Designing a minibinder against a bacterial tRNA-binding domain

The starting design is a helical minibinder of 92 residues, set against the tRNA-binding domain of the phenylalanine--tRNA ligase beta subunit from Campylobacter jejuni.

The target sequence: LKAPDKVVVGYVKEKIKHENSDKLSICQVDIGSETLQIVCGAANVDAGQFVAVATKGAIMPNGMEIKEAKLRGVDSCGMLCSSLELGFEKINEGIMLLDESIGKLELGRPLN

The starting binder sequence: GYEEYLKELREILKEAIRLKDIIEDRDEKGVKNSVTKKERKRVHELVDRARELLEMIKAIARKRGGESKEAKDLFEQFNDIMFWSSFMVGPN

In silico complex, binder last:
């Protein structure tokens, strides 16, 4: 299986709880060329993680187009993906955490 | 046909929006575990069916020179629901 176009390796530099949600976190995610603010609802997200970032314009396997959005008053410029969302088998609860099993963790590297 | 697919899509999205409103309300009020297992499953079922309907509507629309205004509005609602579900409901 391969990931959709425009899904890249990212690194979570900072994670804070969304003020107006028990579930949501606001993440600052480095994709090499820039840092994106991304709202994430997964319980397992935390600073220091390498993650699969669907950037603006990505078309997910389920047909969803990734757009800039405002989520509970906070801008979100992408999505941190689970393995199932990328079209892979489920490997854990929450977002997919990347390690060197996929090769070098170069920020901004496409996963397709 | 086309009109019947649109009718079903409207009903699917209406139910999905109802669930979204309930889940959003719980989350805003600080309820822990704001999404039940049953609701997670139901949201995914609704999304899967809506996707199927959307594909059928699009296939017919291509033969007819494009989608109506109503169809385009429903497609946008569907994308909004999928996006919402990805961070509030998560994978099944």
């Amino acid at each position: 299986l391969k990931a959709p176009d425009k899904v890249v390796v990212g690194y979570v530099k900072e994670k804070i709880k969304h003020e107006n949600s028990d579930k949501l976190s606001i993440c600052q995610v480095d994709i090499g060329s820039e840092t994106l603010q991304i709202v994430c609802g997964a319980a397992n997200v935390d600073a220091g993680q390498f993650v699969a970032v669907a950037t603006k314009g990505a078309i997910m396997p389920n047909g969803m187009e990734i757009k800039e959005a405002k989520l509970r008053g906070v801008d979100s410029c992408g999505m941190l993906c689970s393995s199932l969302e990328l079209g892979f088998e489920k490997i854990n609860e929450g977002i997919m955490l990347l390690d060197e099993s996929i090769g070098k963790l170069e920020l901004g590297r496409p996963l397709n | 046909g086309y009109e019947e697919y649109l009718k079903e899509l409207r009903e699917i999205l209406k139910e999905a929006i109802r669930l979204k409103d309930i889940i959003e309300d719980r989350d805003e009020k600080g309820v822990k575990n704001s999404v039940t297992k049953k609701e997670r499953k139901r949201v995914h079922e609704l999304v899967d069916r809506a996707r199927e309907l959307l594909e059928m509507i699009k296939a017919i629309a291509r033969k007819r020179g494009g989608e109506s205004k109503e169809a385009k509005d429903l497609f946008e609602q569907f994308n909004d629901i999928m996006f919402w579900s990805s961070f509030m409901v998560g994978p099944n």

All structures and outcomes here are computed predictions, and none has been confirmed by experiment.

On the binder's first helix, E24 and D27 form salt bridges with target R72. Binder D27 also hydrogen bonds to S21 and the backbone of D22 in a target loop, while K32, in a binder loop, pairs with the charge of D22. From the second helix, binder R51 hydrogen bonds to the backbone of target N62.

The third helix makes mostly nonpolar contacts. Binder M82 lies against target M64, binder F83 against target M64 and A69, binder F87 against target L71, and binder M88 against target K23 and L24. Binder N79 adds a hydrogen bond to the backbone of target E65. Each round mutates the current lead, the best binder so far, and is judged against it.

What happens with D27->L/E76->R, which changes the first and third helices together? The result is a large predicted loss, and the starting design remains the current lead. Leucine cannot supply the aspartate's hydrogen bonds or its salt bridge to target R72. Binder E76 only grazes target K67, and arginine would bring a positive charge toward that lysine. The variant cannot be placed reliably on the target, however, so these explanations are inferences, and the round does not separate the two mutations.

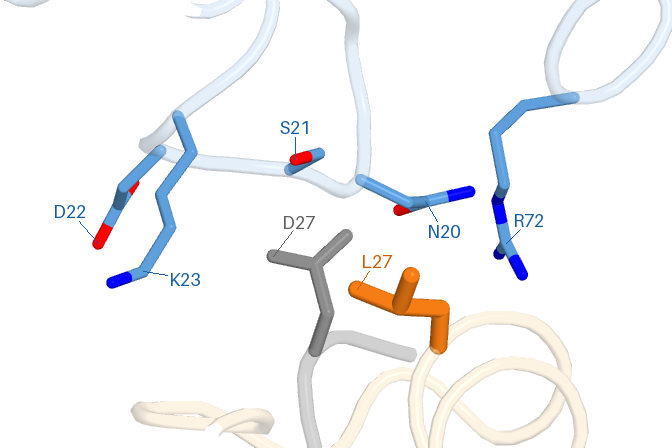
Binder D27->L, with the old side chain in gray, the new one in orange, and target N20, S21, D22, K23 and R72 in blue. These views use one predicted model apiece and draw its polar contacts as dashes; the text goes by what most predictions agree on, which may be fewer bonds.

Does reversing a charge on the first helix with E28->R matter? It is predicted to be neutral, and is not kept. The glutamate makes only marginal contact with target R72, and the new arginine sits close to that same positive side chain. Repulsion might be expected, but perhaps such flexible side chains can accommodate each other.

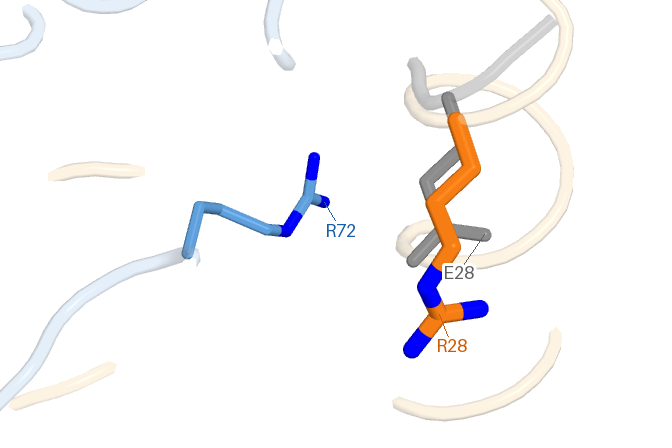
Binder E28->R beside target R72.

How does N79->S/M88->L, on the third helix, compare? It ranks worse, so the current lead stands. Serine may be too short to reach the backbone of target E65 as asparagine does, and branched leucine may fit target K23 and L24 differently from flexible methionine. With no trustworthy model of this complex, and both mutations made at once, the cause stays open.

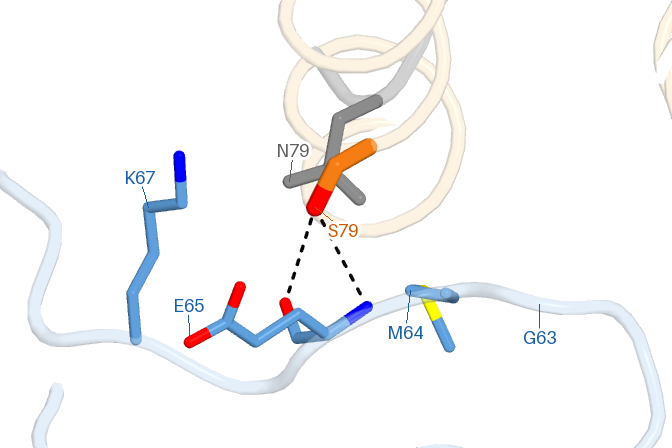
Binder N79->S with target G63, M64, E65 and K67.

What if E24->D shortens an acidic side chain on the first helix? Predicted affinity increases, and D24 enters the current lead. The aspartate preserves both the backbone hydrogen bond and the salt bridge to target R72, and now also rests against that arginine. A snugger fit with the same charge plausibly explains the gain, even though binder D27 ends up near the like charge of target D22.

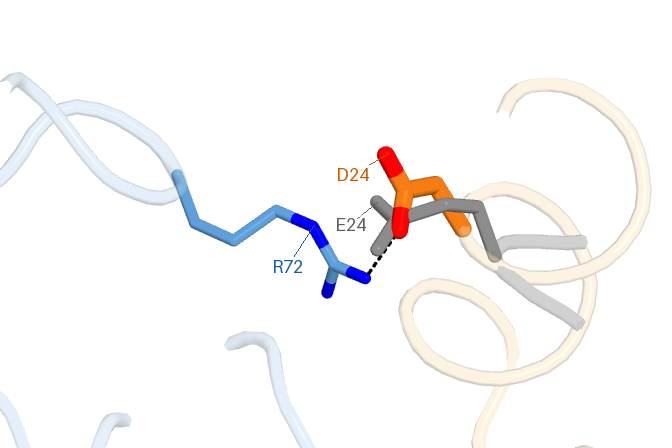
Binder E24->D next to target R72.

What comes of F87->V, which trades an aromatic ring on the third helix for a small branched group? It brings a large predicted gain and is carried forward. In the current lead, the phenylalanine touches target L71 and M79, whereas valine touches target L71 and C40, all of them strand residues. The compact side chain may let the helix seat more comfortably on this nonpolar surface. The salt bridge from binder D24 to target R72 disappears, as does the close approach of binder D27 to target D22, which suggests an adjustment reaching beyond the mutated site.

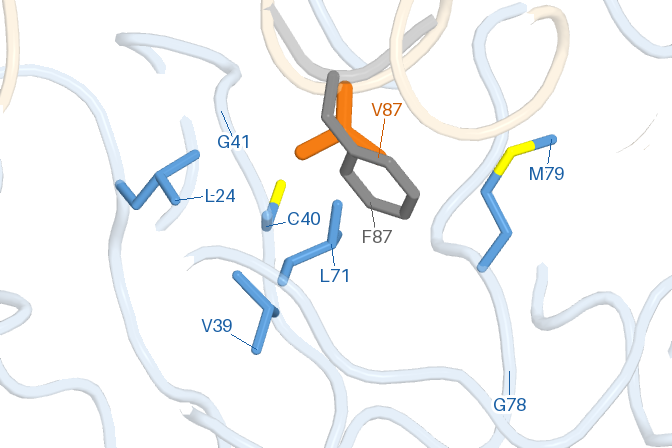
Binder F87->V among target L24, V39, C40, G41, L71, G78 and M79.

Where does L54->R/F78->W, on the second and third helices, leave the design? The pair is predicted to be beneficial, and both mutations join D24 and V87 in the current lead. Neither original residue has a consistent contact with the target. The tryptophan now lies over target G63 and M64, while the arginine just brushes G63, and binder R51 loses its hydrogen bond to the backbone of target N62. The larger ring's reach onto the strand is an appealing explanation, but neither mutation is tested alone, so the credit belongs to the pair.

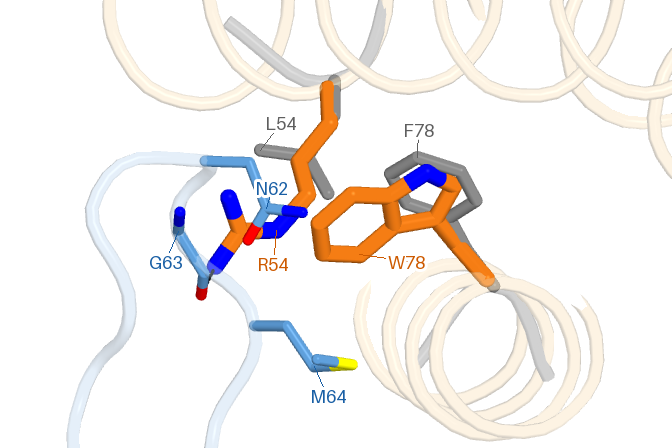
Binder L54->R/F78->W with target N62, G63 and M64.

And what of F83->I/M88->F, which removes one ring from the third helix and adds another? Predicted affinity decreases, and the pair is dropped. Binder F83 spans target M64, A69, L71 and M79, whereas isoleucine reaches only M64 and K67. At binder position 88, phenylalanine adds target K23 to the existing contact with L24. Other contacts shift too: binder W78 leaves target G63 and M64, while binder D80 gains a salt bridge to target K67. Losing the broad coverage of F83 could account for the result, though its effect is not isolated.

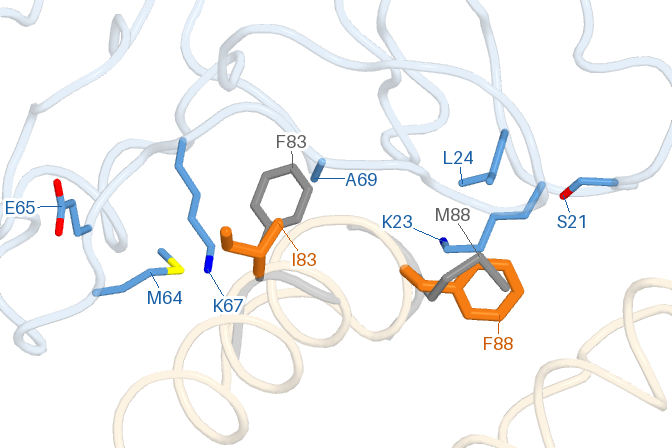
Binder F83->I/M88->F with target residues including K23, L24, M64, K67 and A69.

How does the design respond when E76->N removes a charge from the third helix? The mutation is predicted to be harmless but offers no advantage, so E76 stays. In the current lead, the glutamate forms a salt bridge with target K67, and asparagine replaces this with a hydrogen bond. A neutral polar partner apparently serves that loop lysine about as well as a charged one.

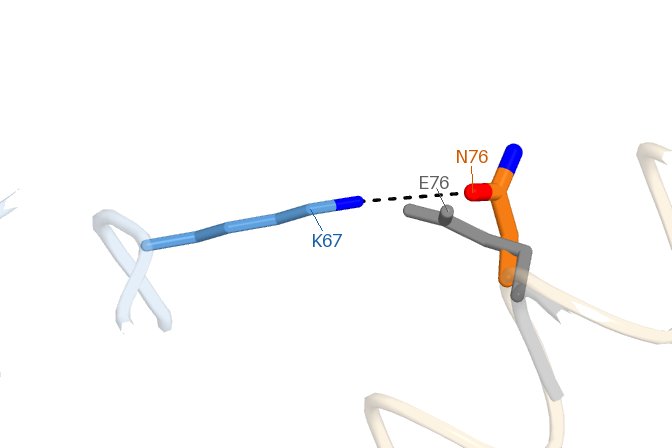
Binder E76->N beside target K67.

What does V87->K do by adding a charge farther along that helix? It is predicted to be deleterious, and valine is retained. Lysine hydrogen bonds to the backbone of target V39 and G78 and lies along V39 and L71, but gives up valine's contact with target C40. Binder F83 also loses contact with target M64 and M79. The new hydrogen bonds probably fail to repay the disturbed packing and the cost of drawing a charge away from water.

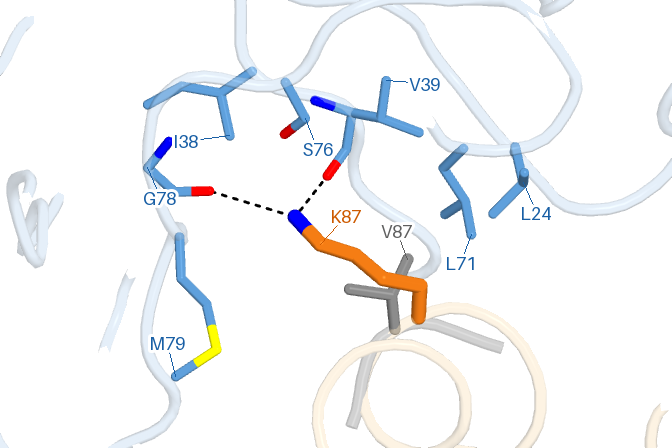
Binder V87->K among target L24, I38, V39, L71, S76, G78 and M79.

Back on the first helix, what is the effect of D27->T? The variant ranks worse and is set aside. In the current lead, binder D27 nestles against target S21 and hydrogen bonds to it, accepts hydrogen bonds from the backbone of target D22 and K23, and forms a salt bridge with target R72. Threonine merely leans on R72, so its hydroxyl seems a poor substitute for a carboxylate. Packing is also lost between binder D24 and target R72, and between binder V87 and target C40.

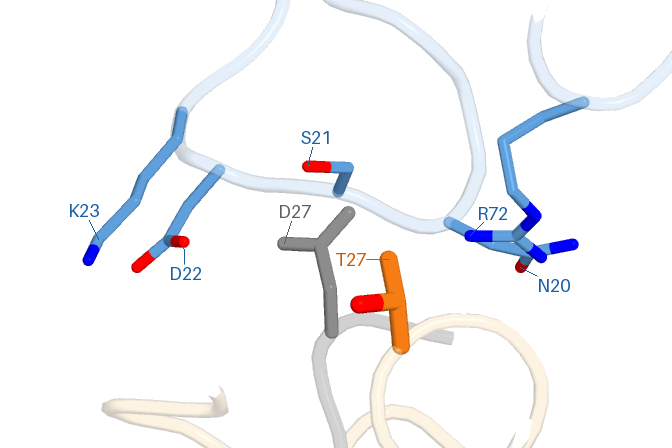
Binder D27->T with target N20 through K23 and R72.

How does D27->L fare on its own? It is predicted to be harmful, leaving the current lead unchanged. Leucine resembles aspartate in shape but has no polar tip, and it makes only glancing contact with target N20, S21 and R72. The hydrogen bonds and salt bridge vanish, and binder D24 no longer rests on R72. Filling the space appears to be insufficient at this polar site.

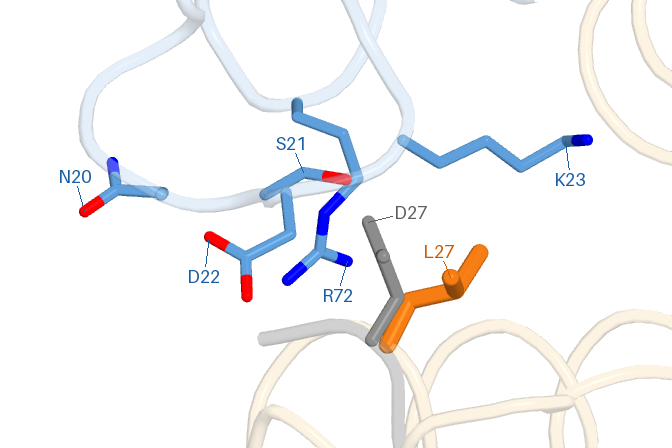
Binder D27->L near target N20, S21, D22, K23 and R72.

Does M88->Y, on the third helix, change the ranking? It ranks about the same, and methionine stays. Tyrosine keeps the contact with target L24 and extends to K23. Binder V87 gains a backbone-to-backbone hydrogen bond with target G41 and a contact with target M79, while binder D24 loses its packing against target R72. There seems to be room for a ring here, but the added contacts bring no net predicted gain.

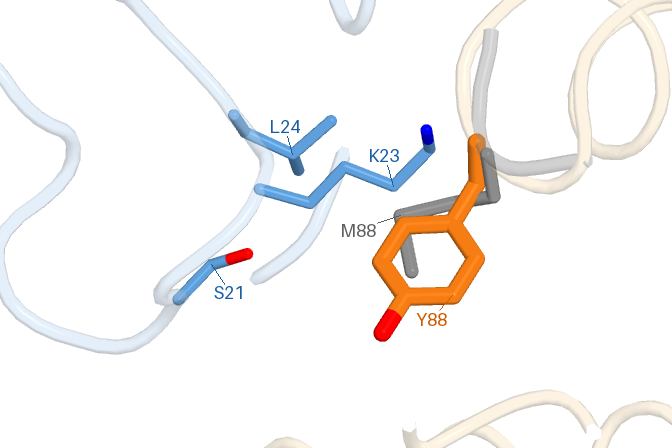
Binder M88->Y with target S21, K23 and L24.

What follows when D27->G/E76->K replaces an acid on each of the first and third helices? Predicted affinity decreases, and neither mutation is kept. Glycine has no side chain to hold the target loop and only skims target N20 and R72. The lysine loses the glutamate's salt bridge to target K67 and finds no lasting partner. Target R72 picks up a backbone hydrogen bond from binder I23 and a salt bridge with binder D24, but loses the one it has with binder E28 in the current lead. That rearrangement apparently does not compensate, and either mutation could contribute to the loss.

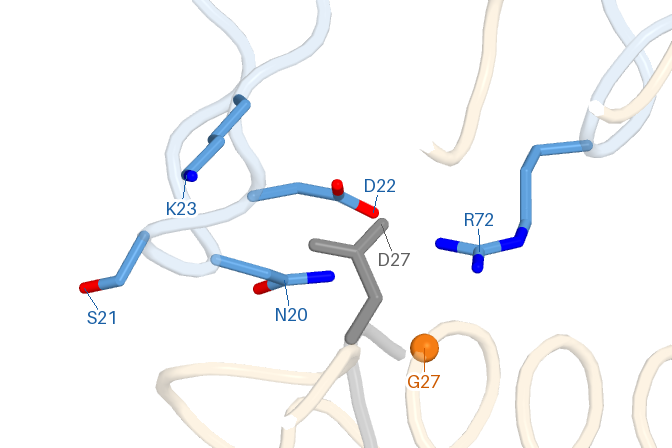
Binder D27->G alongside target N20 through K23 and R72.

What about a methyl side chain on the first helix, with D27->A alone? This gives a predicted loss, and the aspartate stays. Alanine touches target R72 and hydrogen bonds to it through the binder backbone, but lacks the salt bridge and the bonds to target S21, D22 and K23. Binder N33 gains a backbone hydrogen bond to target D22, yet binder R40 comes near the like charge of target K23, and binder E28 loses its salt bridge to R72. Since a small residue also falls short, crowding is unlikely to be the whole problem with replacements here.

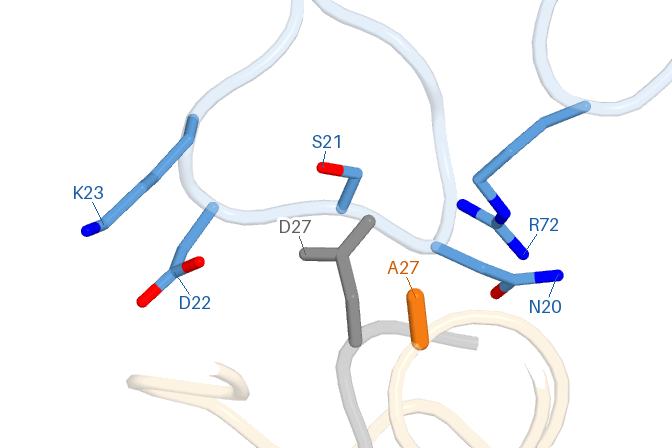
Binder D27->A with target N20, S21, D22, K23 and R72.

Where does D27->S/E76->R place, with a small hydroxyl on the first helix and a positive charge on the third? It ranks worse than the current lead and is not adopted. Serine hydrogen bonds to target S21 and R72, but reproduces neither the salt bridge nor the bonds to the backbone of target D22 and K23. The arginine makes no stable target contact, so the pairing with target K67 is gone. The two effects cannot be separated, though the result fits the idea that serine does only part of the aspartate's job.

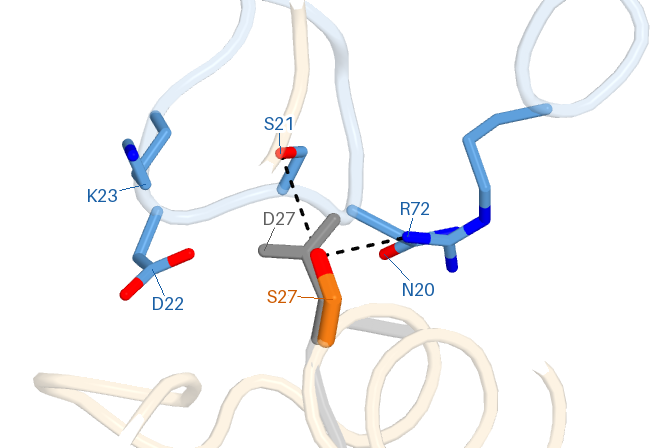
Binder D27->S near target N20 through K23 and R72.

What does a polar ring do at this site, with D27->H? Predicted affinity decreases sharply, and the current lead is unchanged. Histidine keeps a hydrogen bond to target S21 and lies against target K23, while binder D24 gains a backbone hydrogen bond to target R72. Missing again are the aspartate's salt bridge and its hold on the loop backbone, the likeliest common cause of the losses at this position. The contacts do not show why histidine costs so much more than the other single replacements.

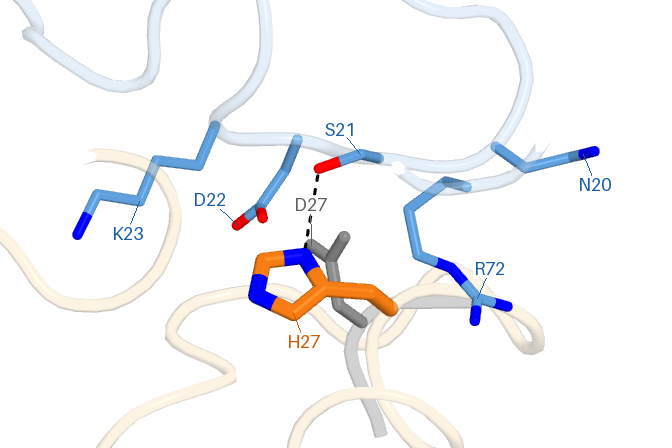
Binder D27->H with target N20, S21, D22, K23 and R72.

The best design overall carries E24->D/L54->R/F78->W/F87->V. It ranks far better than the start, and its interface is predicted with confidence.

Its sequence: GYEEYLKELREILKEAIRLKDIIDDRDEKGVKNSVTKKERKRVHELVDRARELREMIKAIARKRGGESKEAKDLFEQWNDIMFWSSVMVGPN

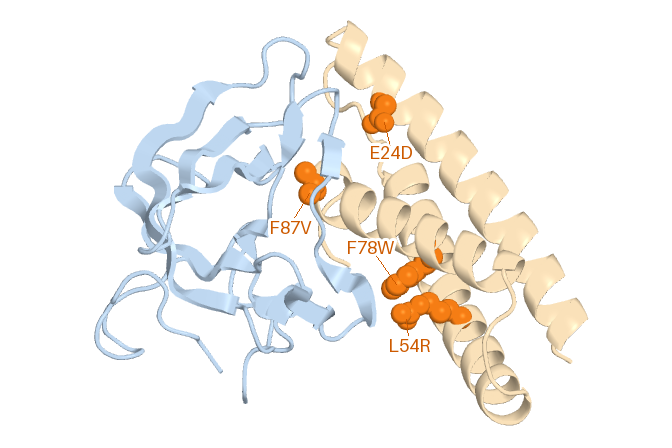
The whole final complex, with the target in pale blue, the binder in pale orange and the side chains that differ from the start as orange spheres.

So what does this target want from a binder? At its polar loops, the predictions favor aspartate at binder position 27, where a short carboxylate links target S21, the backbone of D22 and K23, and the charge of R72. Every variant that replaces it ranks worse, whether the substitute is small, nonpolar or polar. Nearby, binder position 24 does better with aspartate than with glutamate against target R72.

Along the target's strands, the predictions favor nonpolar side chains sized to each site. Compact valine at binder position 87 suits target C40 and L71 better than phenylalanine or lysine does. Binder F83 covers target M64, A69, L71 and M79, supported by binder M82 and N79 around target M64 and E65. Binder W78 extends that surface to target G63 and is favored in combination with binder R54.

There is more freedom at binder positions 28, 76 and 88, which tolerate arginine, asparagine and tyrosine, respectively, in the designs where they are tried. The predictions argue against giving up binder D27, against a bulky ring or a long charged side chain at position 87, and, more tentatively because the evidence comes from paired mutations, against shrinking binder F83 or N79.